The target is a thioesterase domain-containing protein from Nocardiopsaceae.

Target sequence: MQEGTSVETPTGQRHVFLGHVRFADLDPLNHVNNVRMLTYLEDARISLLRWDDADSSSRFGDVVVARHEVDYLRPLQMRRDPFRVETWVTEIRNASFTVRYEILDDDAVYLKALSVLVAYDLAQQRPRRLSPEERAHLARYYLP

Starting minibinder sequence: GESVEELYEKLPERVQRVVRHQYRRMRDPRNLRSYQRQIKRLMDLTEEQKAKVDAFFDARIAEVEAEQQ

This is the structural model for those sequences.
Amino acid sequence: MQEGTSVETPTGQRHVFLGHVRFADLDPLNHVNNVRMLTYLEDARISLLRWDDADSSSRFGDVVVARHEVDYLRPLQMRRDPFRVETWVTEIRNASFTVRYEILDDDAVYLKALSVLVAYDLAQQRPRRLSPEERAHLARYYLP
Amino acid sequence: GESVEELYEKLPERVQRVVRHQYRRMRDPRNLRSYQRQIKRLMDLTEEQKAKVDAFFDARIAEVEAEQQ
């Protein structure tokens, strides 16, 4: 008996992006400003969505952020070496998907977050369906 | 040739800490190549150190590709 006609086990993996703290990111307490940490998430998200195929025509289409949720767990301070942003997909719908993030290193998790992203048609200014190619790309990072 | 583990031990300690728990979790060669490029771009490595990073990631990618066959 075949359980579920979906043959893929969830076998995605976390996308790993390396960020670094810039001096300009620090607040007066010598901690990375909370708003600046959102830019690290954005950089990681853009990197996850970027197609690394040789043909530049293989790109993820436009998306907009509908919602962020962020937990600031530990201050991130000035450092020489990069931190990681690990990003993965927890839900894929017809016109939207959810990503989760952690900002971390081997010592600590500094931040956890999620974003709801909506595939968007700029010309019509409305949501669009995710293409089969986009869905396949997200599936590489799907960890429900 | 040298094993992935032997090449790991030749990495600068700073780089070892960045990859230590990640390279086994990464099973997509594209992700491994991306991580390799990011390390070389961000960590102010000498050319000799970059060559060690390249050797390590080449070996890990070969290992992953062999497991997929």

All structures and effects on binding described here are computed estimates, untested by experiment.

The first variant carries two swaps in binder helix 3, Y35F and L42K, and the predicted result is a large improvement. F35 rests against target V16 and L18, as the tyrosine does. L42 offers only packing against target L18 and H20, whereas K42 keeps the L18 packing, hydrogen-bonds to the L18 backbone and has a backbone hydrogen bond with H20. Elsewhere, binder H21 and N31 gain hydrogen bonds to target D106 and R140, respectively. The added polar contacts may explain the gain, though neither swap is tested alone. This variant becomes the parent sequence, the best design so far and the basis for further swaps.

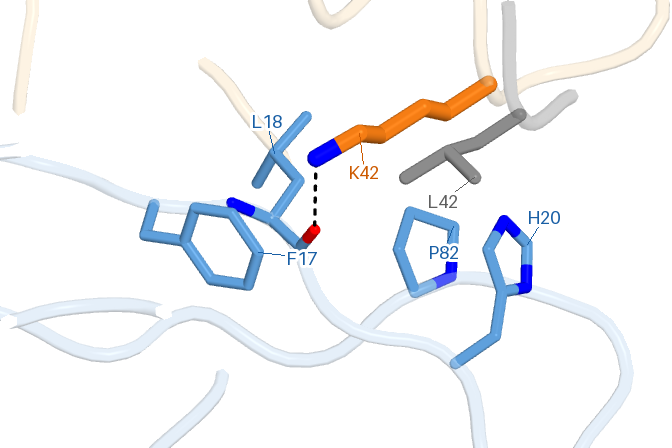
L42K is shown with the old side chain in gray, the new one in orange and target F17, L18, H20 and P82 in blue. These views use one predicted model apiece and draw its polar contacts as dashes; the text follows the consensus of the predictions, so the two can differ.

Once R14Q is made in helix 2, the binder is expected to grip the target more loosely than the parent sequence does. R14 lies against target D81 and forms a salt bridge with it, despite the nearby positive charge of target R80. Glutamine only grazes D81, so the loss of close contact with this aspartate is the likely cost. R14 is retained.

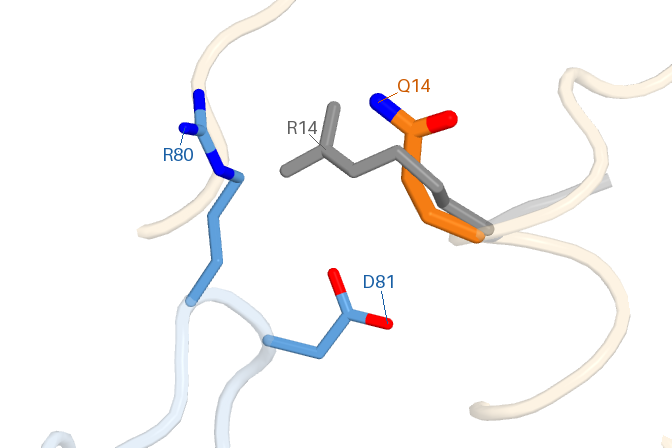
R14Q is shown with target R80 and D81.

Together, V18W in helix 2 and R27T in the following loop leave the design a far weaker binder in the model. In the parent sequence, V18 sits against target L18 and R27 has a backbone hydrogen bond with target Q13. The variant cannot be placed reliably on the target, so its contacts are unknown. Tryptophan may be too bulky for the space valine fills, but the swaps are not separated here. Both are dropped.

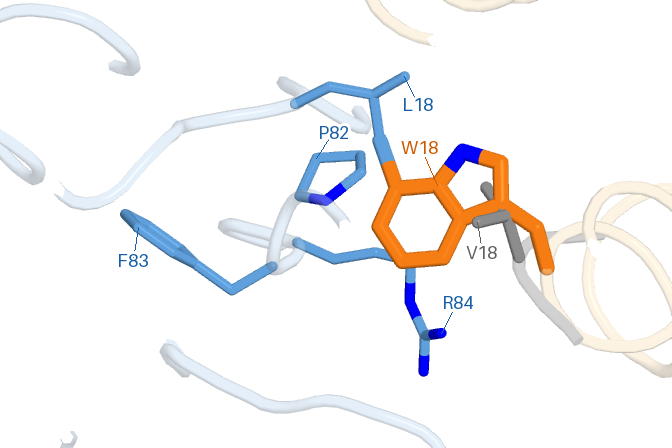
V18W is shown with target L18, P82, F83 and R84.

The variant with R20P in helix 2 and F35G in helix 3 loses predicted affinity. The R20 salt bridge to target D106 and the F35 packing against target V16 and L18 disappear, with no stable replacement at either position. Binder H21 and M43 gain packing against target R84 and D81, while binder Q22 loses its hydrogen bond to target E86 and binder N31 its packing against target Y141. Proline and glycine also tend to destabilize helices, so either could contribute. Neither is kept.

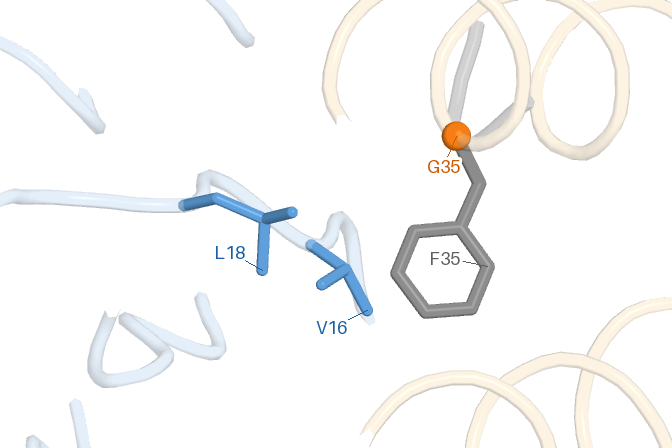
F35G is shown with target V16 and L18.

For R37H in helix 3, the prediction is a neutral change. The arginine only brushes target D53, and the histidine has no consistent partner on the target. The position appears to contribute little to the interface, and the parent sequence stands.

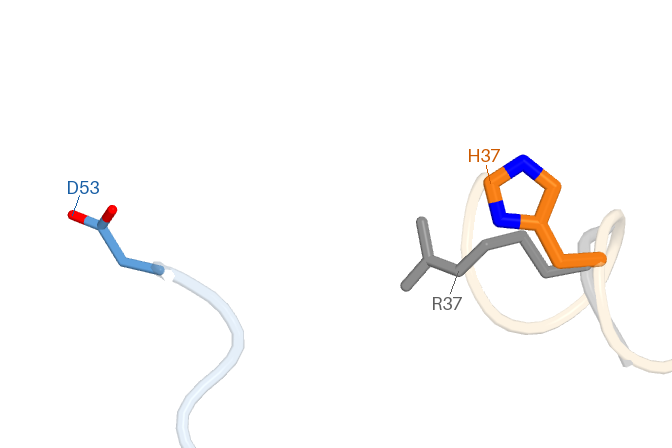
R37H is shown with target D53.

With F35H in place, the modeled binder holds the target about as tightly as the parent sequence does. Histidine covers target V16 and L18, as phenylalanine does, which suggests that this hydrophobic strand surface accepts a more polar ring as long as packing continues. F35 stays.

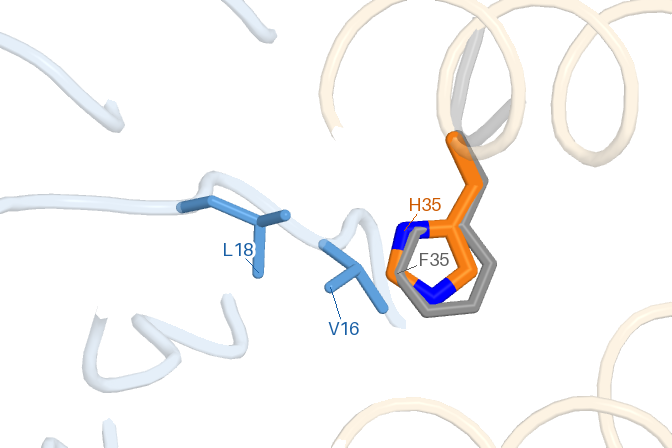
F35H is shown with target V16 and L18.

R17K in helix 2 leaves the design an equally good binder by prediction. Arginine makes only glancing contact with target D81, R84 and D106, and lysine likewise with R84 and D106. The swap conserves the positive charge and breaks no firm interaction, which probably explains the lack of effect. It is not carried forward.

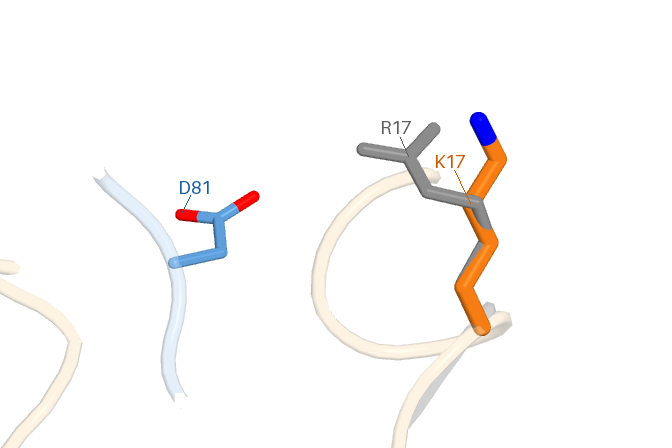
R17K is shown with target D81.

The variant combining V18Y with M43Y, in the loop after helix 3, suffers a large loss of predicted affinity. In the parent sequence, V18 meets target L18 and M43 meets target P82, but the variant has no dependable bound arrangement to compare. Both variants with a large aromatic residue at binder position 18 fare badly, which suggests crowding there, although each carries another swap. The pair is discarded.

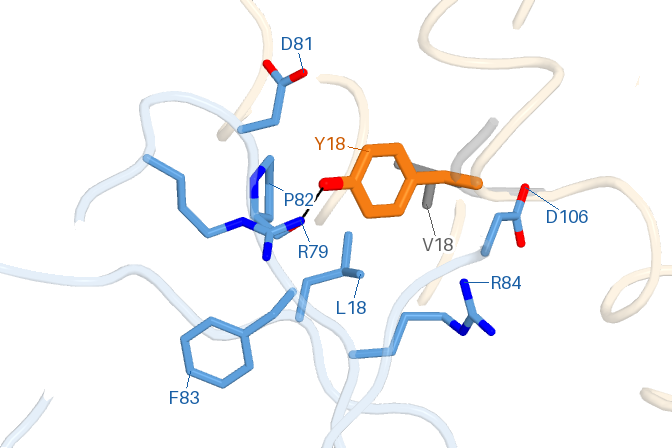
V18Y is shown with target L18, R79, D81, P82, F83, R84 and D106.

D28N, in the loop between helices 2 and 3, amounts to a predicted setback. D28 forms a salt bridge with target R140 and a backbone hydrogen bond with target Q13, whereas asparagine keeps only a faint contact with Q13. Binder R30 also loses its packing against target R140, and binder N31 loses its hydrogen bond to R140 and its packing against target Y141. Since the two side chains are similar in size, the negative charge seems to hold this region in place. D28 remains.

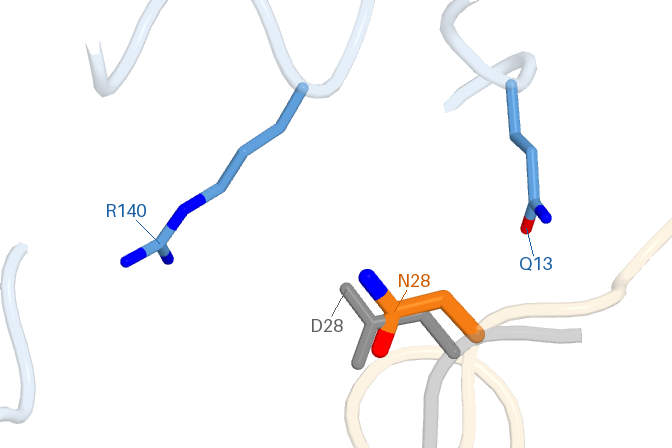
D28N is shown with target Q13 and R140.

Once K42Q is made, the computed grip on the target is looser than that of the parent sequence. Glutamine preserves the packing against target L18 and the hydrogen bond to its backbone, and it still hydrogen-bonds to target H20, where lysine has a backbone bond. Such similar contacts do not explain the result. The charge or reach of lysine may matter, and K42 is kept.

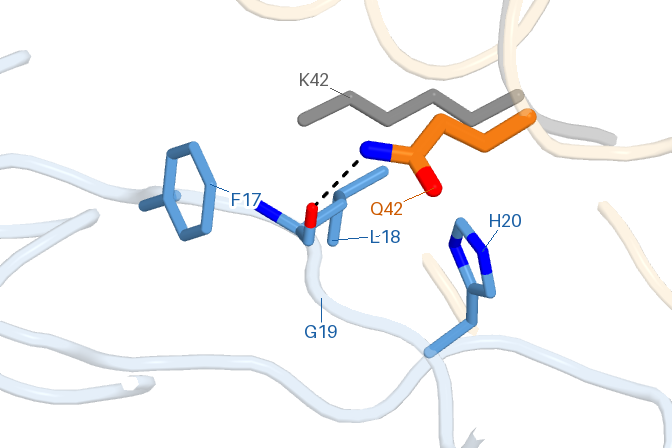
K42Q is shown with target F17, L18, G19 and H20.

Q22P in helix 2 leaves the design a stronger binder in the model. Glutamine lies against target V16 and R84 and hydrogen-bonds to target E86, while proline retains only the R84 packing. The contacts do not account for the gain. Proline usually disrupts a helix, but here it may favor a local backbone shape that suits the target. This variant becomes the parent sequence.

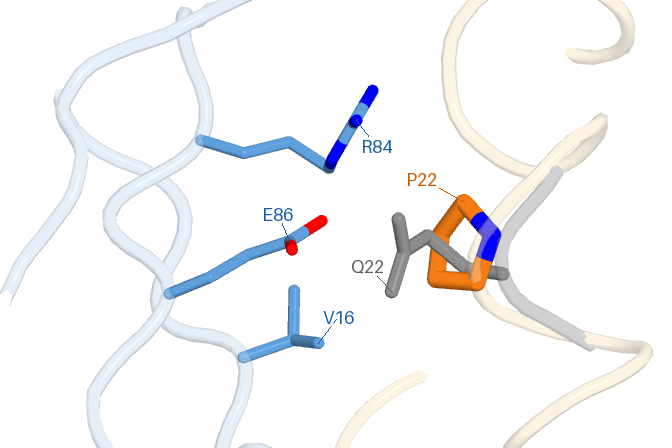
Q22P is shown with target V16, R84 and E86.

The N31D variant, altered in helix 3, gains predicted affinity. Aspartate preserves the hydrogen bonds and packing that asparagine makes with target Q13 and Y141, and turns the hydrogen bond with target R140 into a salt bridge. The likely benefit is a complementary charge added with almost no change in shape, beside the arginine that binder D28 already engages. N31D joins the parent sequence.

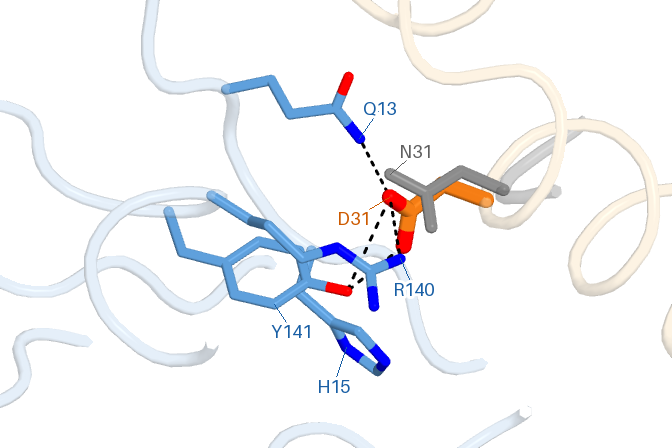
N31D is shown with target Q13, H15, R140 and Y141.

For R17V with P22I, both in helix 2, the computed outcome is a setback. In the current parent sequence, R17 forms a salt bridge with target D107. Valine cannot, and only skims target D106, while binder H21 loses its hydrogen bond to D106. Isoleucine rests against target R84, as proline does. The cost could come from the missing polar contacts, the loss of proline's backbone constraint, or both. Neither swap is adopted.

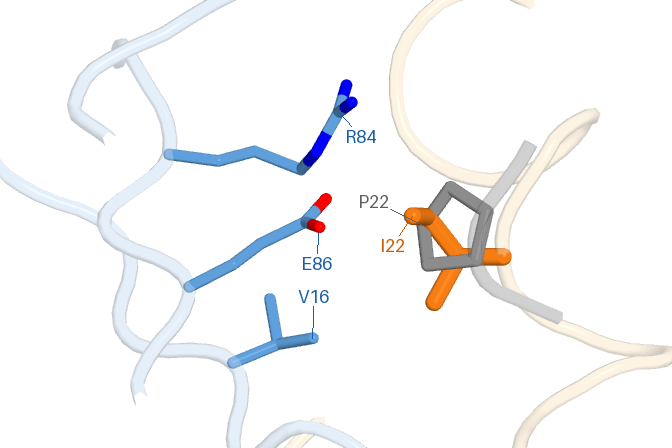
P22I is shown with target V16, R84 and E86.

After R14N, the binder is expected to hold the target about as tightly as the parent sequence does. Asparagine stays against target D81, replaces the salt bridge with a hydrogen bond, and gives up both the packing and the like-charge pairing with target R80. Taken with R14Q, made on an earlier parent sequence, this suggests that close polar contact with D81 matters more than a positive charge. R14 stays.

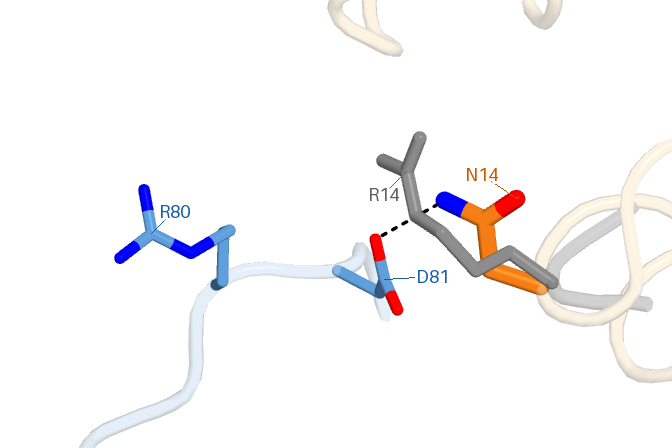
R14N is shown with target R80 and D81.

R27T alone leaves the design an equally good binder by computation. The backbone hydrogen bond with target Q13 persists, as is reasonable for a contact that does not need the arginine side chain. This points to V18W as the damaging swap in the earlier pair, though the parent sequence has since changed. R27 is retained.

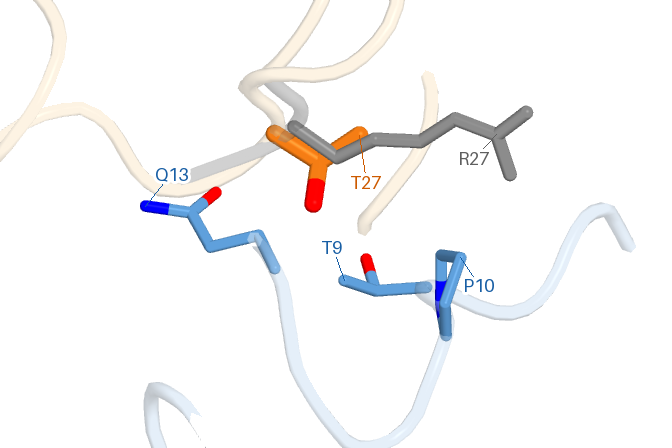
R27T is shown with target T9, P10 and Q13.

The F35L variant keeps its predicted affinity. Phenylalanine spans target V16 and L18, whereas the smaller leucine reaches only L18. An aromatic ring therefore seems unnecessary at this position, and packing against L18 may suffice. The parent sequence is unchanged.

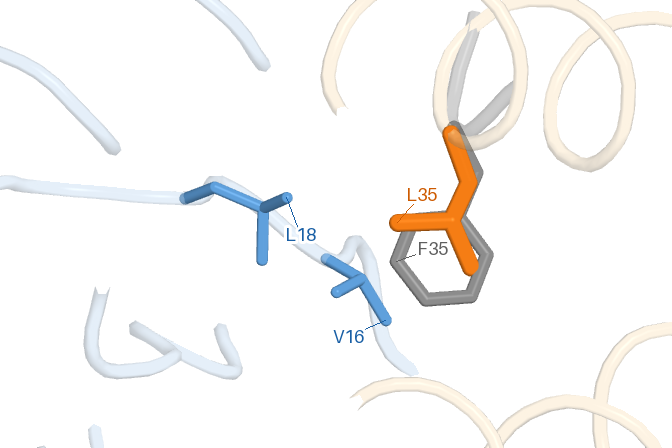
F35L is shown with target V16 and L18.

F35V with Q38I, both in helix 3, is a large predicted setback. Valine still contacts target V16 and L18. Q38 hydrogen-bonds to the backbone of those residues and lies against target F17 and L18, while isoleucine keeps only the L18 packing. Binder R30 loses its packing against target R140, and binder D31 loses its R140 salt bridge and its packing against target Q13. New packing of binder H21 and I39 against target D106 and L18 does not compensate. Losing the amide that bonds to the target strand is a plausible cause, but Q38I is not tested alone. Both swaps are dropped.

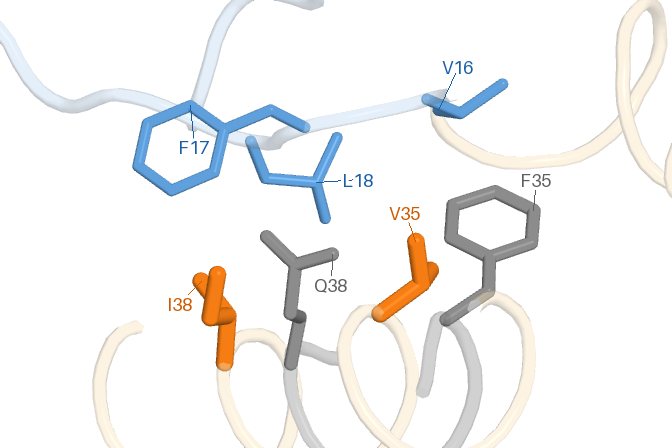
Q38I and F35V are shown with target V16, F17 and L18.

Once R27N and D31K are made, the binder is predicted to grip the target far more loosely than the parent sequence does. N27 hydrogen-bonds to target Q13 in place of the backbone bond. K31 keeps the contacts with target Y141 and gains a salt bridge to target D52, but gives up Q13 and puts a positive charge beside target R140, where aspartate has a salt bridge. Binder D28 also loses its backbone bond with Q13, and binder R30 its packing against R140. The charge reversal is the likelier cause, given the N31D result, although R27N may contribute. Neither is kept.

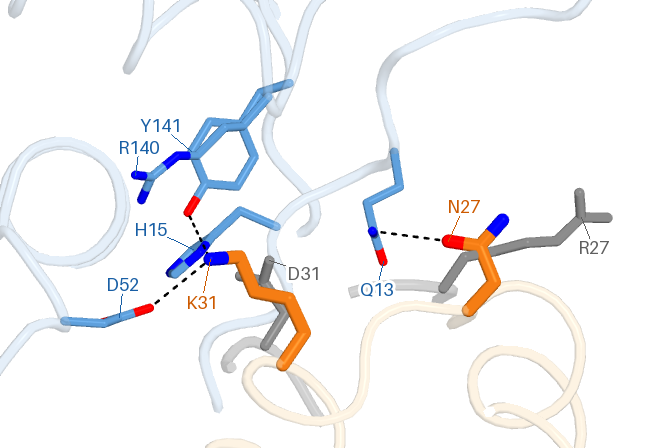
D31K and R27N are shown with target Q13, H15, D52, R140 and Y141.

The best design overall carries Q22P, N31D, Y35F and L42K. It is predicted to bind far better than the starting design, and its interface is modeled with confidence.

Final sequence: GESVEELYEKLPERVQRVVRHPYRRMRDPRDLRSFQRQIKRKMDLTEEQKAKVDAFFDARIAEVEAEQQ

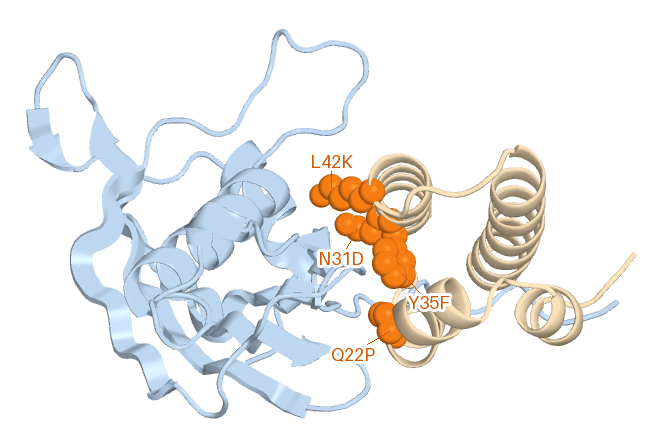
The final complex is shown with the target in pale blue, the binder in pale orange and the side chains that differ from the start as orange spheres.

Against this target, the predictions favor a binder that combines packing and backbone hydrogen bonds along the target strand from V16 to L18. Glutamine at binder position 38 and lysine at 42 supply both, while position 35 accepts phenylalanine, histidine or leucine, and position 18 appears to suit a compact side chain such as valine. Near target Q13, R140 and Y141, aspartate is preferred to asparagine at both binder positions 28 and 31. Along helix 2, arginine or asparagine at 14 engages target D81, and binder R17, R20 and H21 provide polar partners for the acidic target pair D106 and D107. Proline is favored over glutamine at binder position 22 for reasons that remain unclear, and positions 27 and 37 tolerate threonine and histidine, respectively.

The predictions argue against glutamine at binder position 14 or 42 and against removing the negative charge at 28. With less certainty, because the evidence comes from paired swaps, they also disfavor a large aromatic residue at 18, a positive charge at 31, a nonpolar residue at 38, and the combinations R20P with F35G and R17V with P22I.